Biochemist: What surface of the target does the binder cover?

Structural biologist: A mostly helical face of the pentacotripeptide-repeat region of a PRORP domain-containing protein from Manihot esculenta, where hydrophobic side chains lie among charged ones. Every statement about binding here is inferred from computed structures, with nothing measured.

Biochemist: The binder is a nanobody, numbered sequentially along its chain. These are the sequences.

Target: MEESQLKPDLVTYSILINGMCKAGKINDAKELFSSLFENGLQPDVYVYSTIMKGLCQQGLMDEAYKVFKDMEKVGCLPNNCCYNIIIQGFLKHEDLPKASELIIEMVDKGFSADAATTELVVHLSLNNDLILRLLKVLARI

Starting nanobody: QVQLQESGGGLVQAGGSLRLSCAASGNTFRFERTGWYRQAPGKEREFVAAIGYLDVTKYADSVKGRFTISRDNAKNTVYLQMNSLKPEDTAVYYCASGSGRYWGQGTQVTVSS

Folding the sequences together gives this model.
């Protein structure tokens, strides 16, 4: 194998992973993620959130949640964006128990719902008492 | 530093099965590509199978349909289930991680006709 002297940086990996996700080539995105570690790089929160978002968009929620938990295990703590991505994924796929669990966790850590998450919660709350209670949590003073 | 320890090799008759194990260390195990290579006497080491993050698998054409790679992240262990073994599968099997950065010491698989 002949290798270039130049190694892709995290920005390049993020662009490539995002492109693979948008093209529906989720296995290629996963392989790029593995090669990042093999090339001596450590993903930042943006790289993790990029592949999480791609997995959510493909309906692969179990895998997206694994990424969310895996980043904590290596000391890359999920930020506000990560929480909103994974919560929106569970809301869109109607896993309301998991979404509610994560919303409570997000608020307990001092994060907040973005506009897209809030819109989803409001929409769902019209017919669901659990979600209505979550809307009240998100609106706290 | 990653350490890899293979086990499960041995002697088996053609058509038989073996399961190889590769125990690894390190907290990034679940993210890294770990796989198996083999080397028959007088031949170059060749790729057999690999498993990467979120269980993306790759197999050499010569083993597709007969070998299955899997892993258990809780045990930091990769498995190679080898079915329908042929004498041509006789080799020392090596576990490798980090695209060949780390290697185990190998385990002998011998398939008798």
């Amino acid at each position: 194998m002949e290798e270039s002297q130049l190694k892709p940086d995290l920005v390049t990996y993020s662009i490539l992973i995002n492109g693979m996700c948008k093209a529906g080539k989720i296995n290629d995105a996963k392989e790029l993620f593995s090669s990042l570690f093999e090339n001596g790089l450590q993903p930042d929160v943006y790289v993790y959130s990029t592949i999480m978002k791609g997995l959510c968009q493909q309906g692969l929620m179990d895998e997206a949640y694994k990424v969310f938990k895996d980043m904590e295990k290596v000391g890359c703590l999920p930020n506000n964006c990560c929480y909103n991505i994974i919560i929106q994924g569970f809301l869109k796929h109607e896993d309301l128990p998991k979404a509610s669990e994560l919303i409570i966790e997000m608020v307990d850590k001092g994060f907040s719902a973005d506009a897209a998450t809030t819109e989803l919660v409001v929409h769902l709350s019209l017919n669901n008492d659990l979600i209505l209670r979550l809307l009240k949590v998100l609106a706290r003073i | 530093q990653v350490q890899l320890q293979e086990s499960g090799g041995g002697l088996v008759q053609a058509g038989g099965s073996l399961r190889l194990s590769c125990a690894a260390s390190g907290n990034t195990f679940r993210f890294e590509r770990t796989g198996w290579y083999r080397q028959a006497p007088g031949k170059e080491r060749e790729f057999v199978a690999a498993i990467g993050y979120l269980d993306v698998t790759k197999y050499a054409d010569s083993v597709k349909g007969r070998f299955t790679i899997s892993r258990d992240n809780a045990k930091n262990t990769v498995y190679l289930q080898m079915n329908s073994l042929k004498p041509e599968d006789t080799a020392v099997y090596y576990c490798a991680s980090g695209s060949g950065r780390y290697w185990g010491q190998g385990t002998q698989v011998t398939v008798s006709s």

What does F to L at position 31 do?

Structural biologist: In CDR1, F31 rests against target F33, F37, Y48, D70 and V74, with a backbone hydrogen bond to S34. The substitution is predicted to be tolerated, and the parent sequence stays. Leucine loses Y48 and D70, but binder E32 gains target F37 and binder R33 forms a salt bridge with target E31, which may compensate.

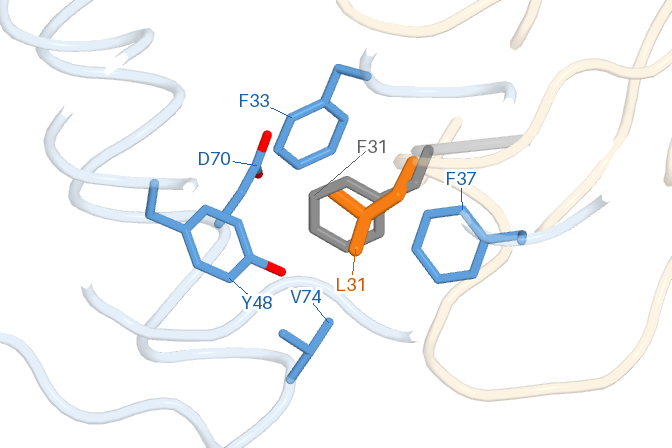
F to L at position 31 by target F33, F37, Y48, D70 and V74, with the old side chain gray, the new one orange and target residues blue. Dashes in these pictures mark polar contacts in a single prediction; the description keeps to bonds found in a majority of the models.

Biochemist: And F to I at position 31?

Structural biologist: Replacing the same ring this way is predicted to weaken binding. The mutant has no reliable pose, so I can only suggest that isoleucine's branch near the backbone fits poorly.

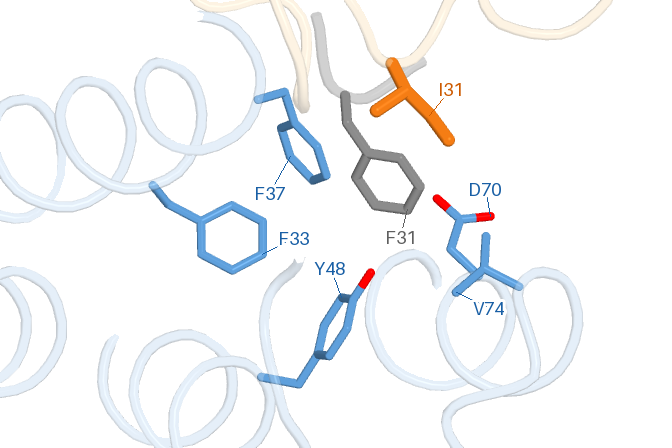
F to I at position 31, with target F33, F37, Y48, D70 and V74.

Biochemist: What about N to W at position 27 with V to K at position 56?

Structural biologist: Binder N27 in CDR1 grazes target V74, while V56 in CDR2 lies against target K30 and E31. The pair is predicted to be very damaging, and the placement becomes uncertain. Lysine might be repelled by target K30, but either substitution could be responsible.

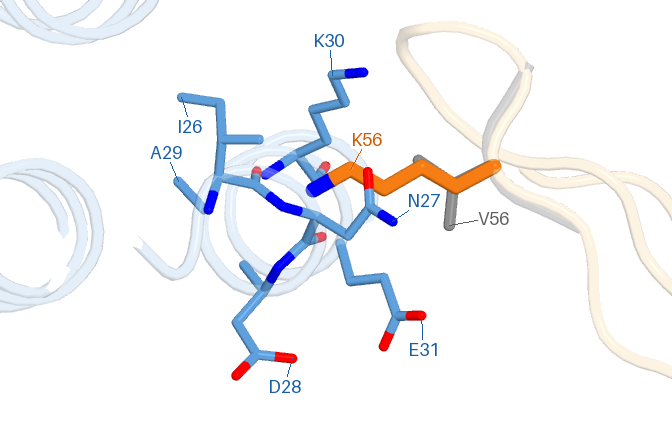
V to K at position 56, laid onto the parent's pose near target N27, K30 and E31.

Biochemist: Y to K at position 53?

Structural biologist: This CDR2 tyrosine contacts target F33 and V67 and hydrogen-bonds to D70 and, through the backbone, S34. The mutant is predicted to bind far more weakly. No dependable pose emerges, but a flexible, charged chain probably makes a poor cover for these hydrophobic residues.

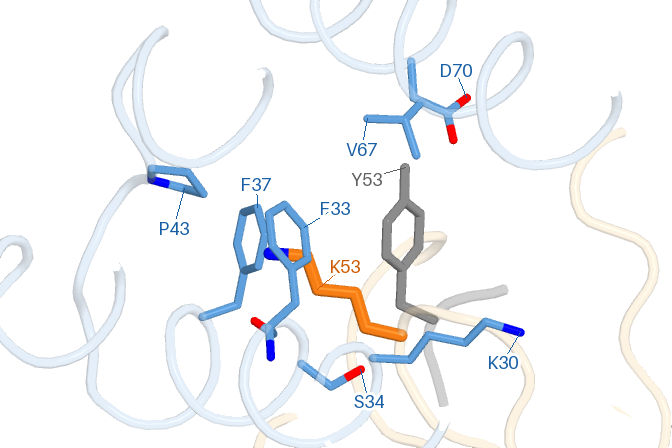
Y to K at position 53, laid onto the parent's pose near target F33, S34, V67 and D70.

Biochemist: T to W at position 28 with Y to F at position 53?

Structural biologist: T28 in CDR1 only brushes target F37, and Y53 has the contacts just described. Together the substitutions are predicted to be advantageous, so both enter the parent sequence. W28 reaches target F37, Q42 and V74. F53 gives up the D70 hydrogen bond but adds target K30 and I51. More buried hydrophobic surface is a plausible reason, though this mutant cannot divide the credit.

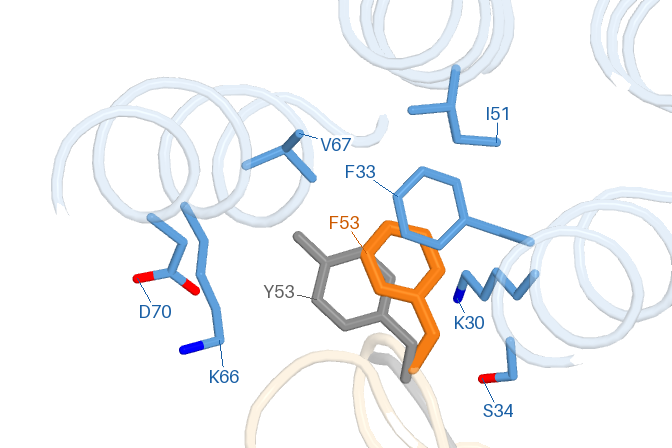
Y to F at position 53, with target K30, F33, I51, V67 and D70.

Biochemist: L to H at position 54?

Structural biologist: L54 in CDR2 nestles among target K30, L55, E63 and V67. Histidine is predicted to be severely damaging. There is no trustworthy pose, although a polar ring may be ill suited to target L55 and V67.

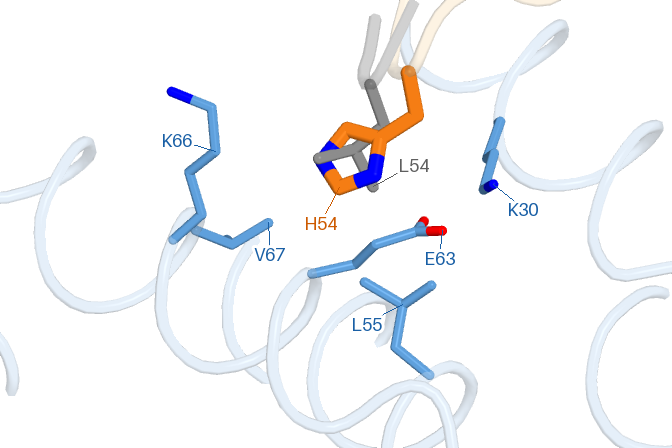
L to H at position 54, with target K30, L55, E63, K66 and V67.

Biochemist: V to L at position 56?

Structural biologist: The valine touches target K30 and E31. This mutant is predicted to bind more tightly and becomes the parent sequence. Leucine keeps both contacts and extends to target N27, so its extra length probably helps.

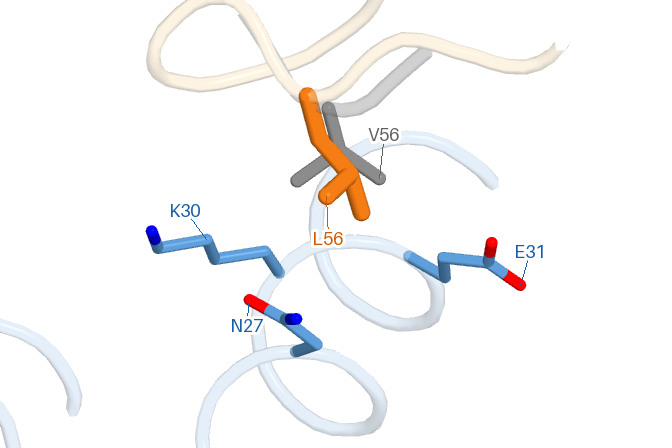
V to L at position 56, with target N27, K30 and E31.

Biochemist: How does F to L at position 31 fare in this parent?

Structural biologist: F31 still contacts target F33, F37, Y48, D70 and V74. Here, much weaker binding is predicted. Leucine loses F33, D70 and the S34 hydrogen bond, and binder R33 loses its bond to the backbone of target E31. Since the same substitution is tolerated in the starting sequence, its cost seems to depend on the surrounding residues.

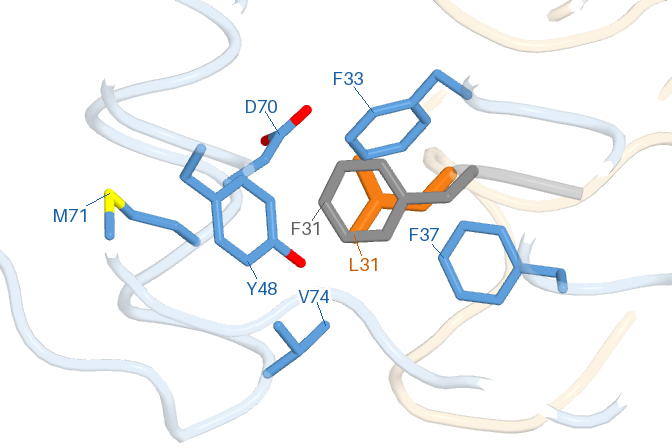
F to L at position 31, with target F33, F37, Y48, D70, M71 and V74.

Biochemist: And N to D at position 27 together with F to L at position 31?

Structural biologist: Binder N27 skims target V74, and F31 occupies the same patch. The combination is predicted to be damaging. D27 remains peripheral, while L31 keeps target F33 but lacks D70 and the S34 bond. Leucine is the likelier cause, given its effect alone. The loss is smaller here, but the aspartate's contacts don't explain why.

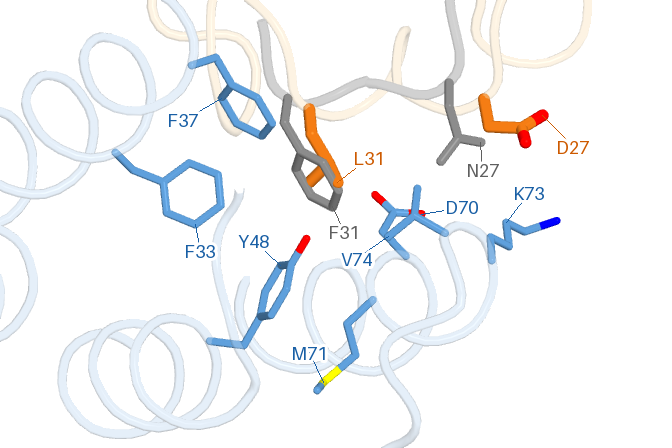
F to L at position 31 and N to D at position 27, with target F33, F37, Y48, D70, K73 and V74.

Biochemist: W to L at position 28 with L to T at position 56?

Structural biologist: W28 covers target F37, Q42, P43 and V74, and L56 meets target N27, K30 and E31. The mutant is predicted to bind more weakly. L28 makes no lasting contact and T56 retains only K30. Some contacts appear elsewhere, but binder F31, R33 and S99 lose hydrogen bonds. Both smaller side chains may lack reach, though their effects are not separated.

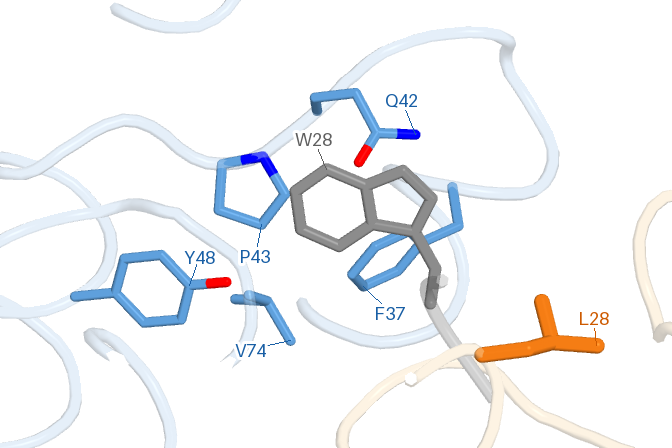
W to L at position 28, with target F37, Q42, P43, Y48 and V74.

Biochemist: W to F at position 28 with R to S at position 30?

Structural biologist: W28 sits as before, while R30 in CDR1 lies against target D70 and K73, forming a salt bridge with D70. The prediction is for far weaker binding. Neither new residue holds a steady contact, so the lost packing and the lost charge pair may both contribute.

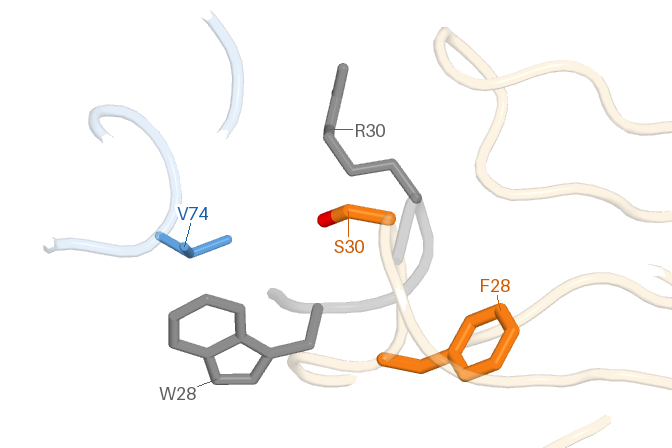
W to F at position 28 and R to S at position 30, with the parent laid onto the new pose near target V74.

Biochemist: S to T at position 99?

Structural biologist: This CDR3 serine hydrogen-bonds to target E38. Threonine is predicted to be tolerated, with no clear gain, so serine stays. T99 only grazes E38, suggesting that the bond matters little by itself.

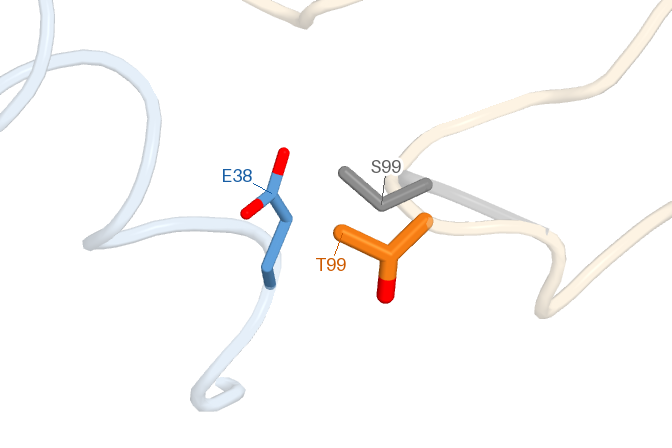
S to T at position 99, with target E38.

Biochemist: E to I at position 32 with F to Y at position 53?

Structural biologist: E32 in CDR1 leans on target F37, and F53 contacts target K30, F33, I51 and V67. Binding is predicted to weaken. I32 makes only glancing contact with target F37 and E38, while Y53 regains the D70 hydrogen bond but loses K30 and I51. Either loss of packing could account for it.

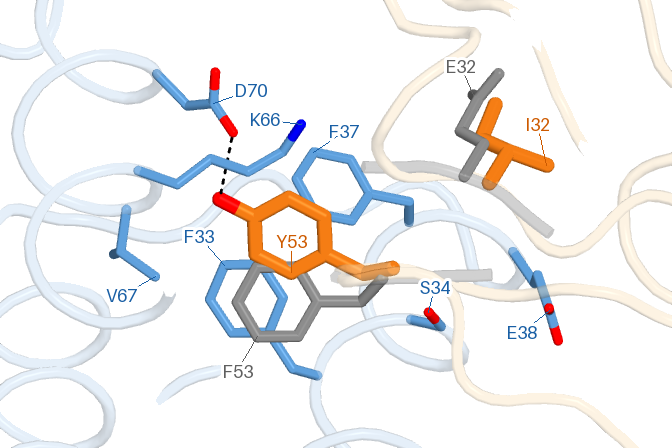
F to Y at position 53 and E to I at position 32, with target F33, F37, E38, V67 and D70.

Biochemist: G to R at position 98?

Structural biologist: G98 in CDR3 scarcely meets target E38. Arginine is predicted to be advantageous and joins the parent sequence. It lies against target F37 and E38, and binder S99 also settles against E38. The long side chain probably fills unused space. Its charge may suit the glutamate, though no salt bridge between them is modelled.

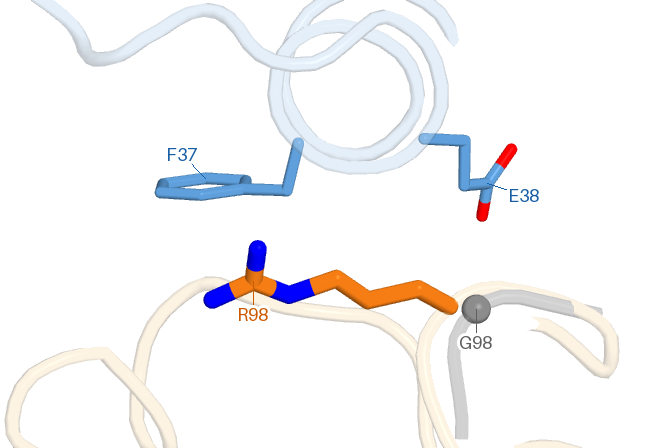
G to R at position 98, with target F37 and E38.

Biochemist: L to Y at position 54?

Structural biologist: L54 now touches target K30, L55, E63, K66 and V67. Tyrosine is predicted to be highly damaging, and the pose is uncertain. Taken with histidine, this suggests a site that disfavors rigid rings bearing polar groups.

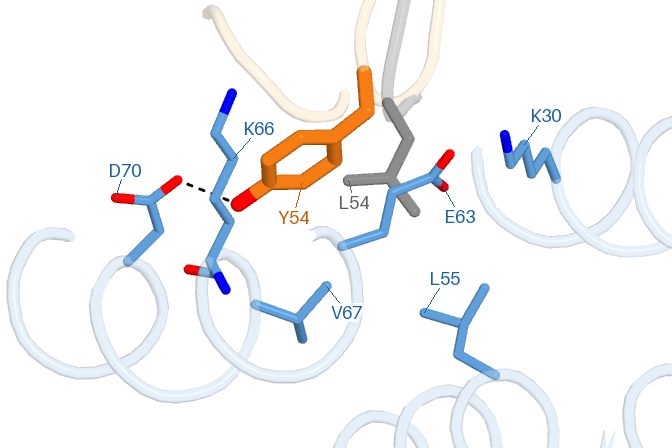
L to Y at position 54, with target K30, L55, E63, K66 and V67.

Biochemist: R to K at position 30?

Structural biologist: R30 pairs with target D70, close to the like charge of K73. The mutant is predicted to bind more weakly. Lysine keeps the salt bridge but sits near target K66 as well as K73, so added repulsion is a possible cause.

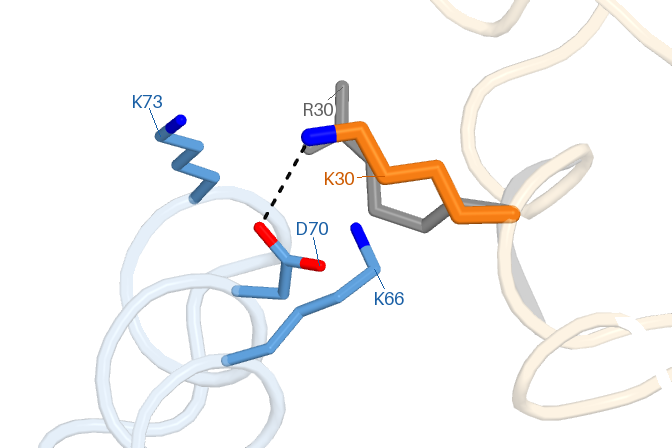
R to K at position 30, with target K66, D70 and K73.

Biochemist: E to S at position 32?

Structural biologist: The glutamate rests on target F37. A large drop in binding is predicted. Serine still touches F37, so the contacts leave this result unexplained.

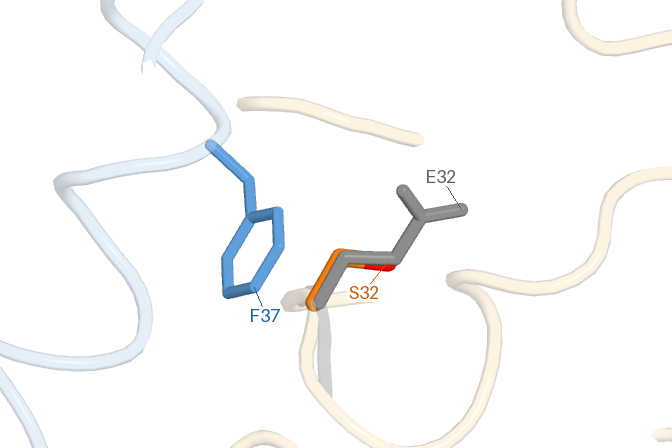
E to S at position 32, with target F37.

Biochemist: F to Y at position 53 on its own?

Structural biologist: F53 lies against target K30, F33, I51 and V67. Restoring the hydroxyl is predicted to be damaging. Y53 hydrogen-bonds to target D70, and binder R98 gains a bond to the backbone of target F37, but the K30 and I51 contacts disappear. This isolates a benefit of phenylalanine, whose packing seems worth more than tyrosine's hydrogen bond.

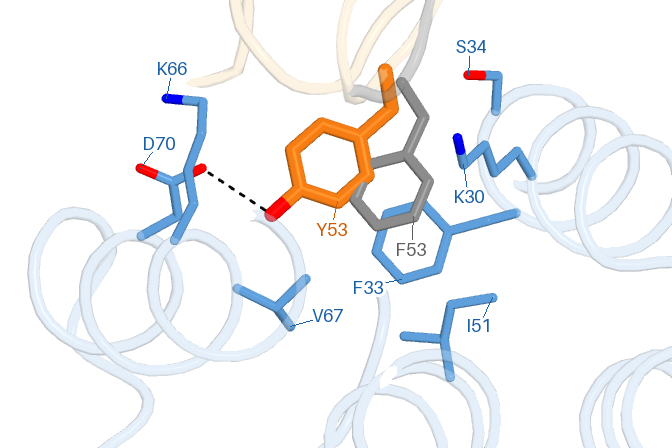
F to Y at position 53, with target K30, F33, I51, V67 and D70.

Biochemist: Which design is best overall?

Structural biologist: The one carrying T to W at position 28, Y to F at position 53, V to L at position 56 and G to R at position 98. It is predicted to bind far more tightly than the start, with a confidently modelled interface.

Final nanobody: QVQLQESGGGLVQAGGSLRLSCAASGNWFRFERTGWYRQAPGKEREFVAAIGFLDLTKYADSVKGRFTISRDNAKNTVYLQMNSLKPEDTAVYYCASRSGRYWGQGTQVTVSS

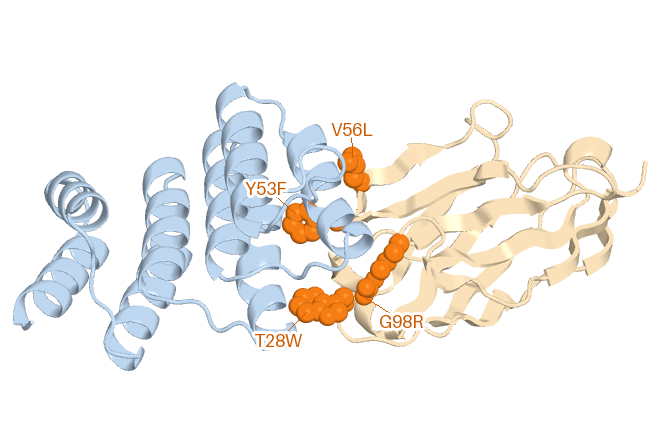
The final complex, with the target pale blue, the binder pale orange and side chains that differ from the start as orange spheres.

Biochemist: So what does this target want from a binder?

Structural biologist: The predictions favor aromatic side chains over its hydrophobic center: binder F31 on target F33, F37, Y48 and V74, and binder F53 on target F33, I51 and V67. Binder W28 extends that cover to target Q42 and P43, although it is never changed alone. Leucine suits position 54, against target L55 and V67, and position 56, beside target N27 and E31.

Around that center, they favor binder R30 for target D70 and R98 over target F37 and E38. Binder R33 and R101 also engage E38, and K58 pairs with target E31, but those positions are untested. Binder E32 is worth keeping for reasons that remain unclear, while position 99 accepts serine or threonine.

They argue against leucine or isoleucine at position 31 in place of the ring, although leucine is tolerated in the starting sequence. They also disfavor lysine or tyrosine at 53, histidine or tyrosine at 54, serine at 32 and lysine at 30, even though that lysine preserves the salt bridge.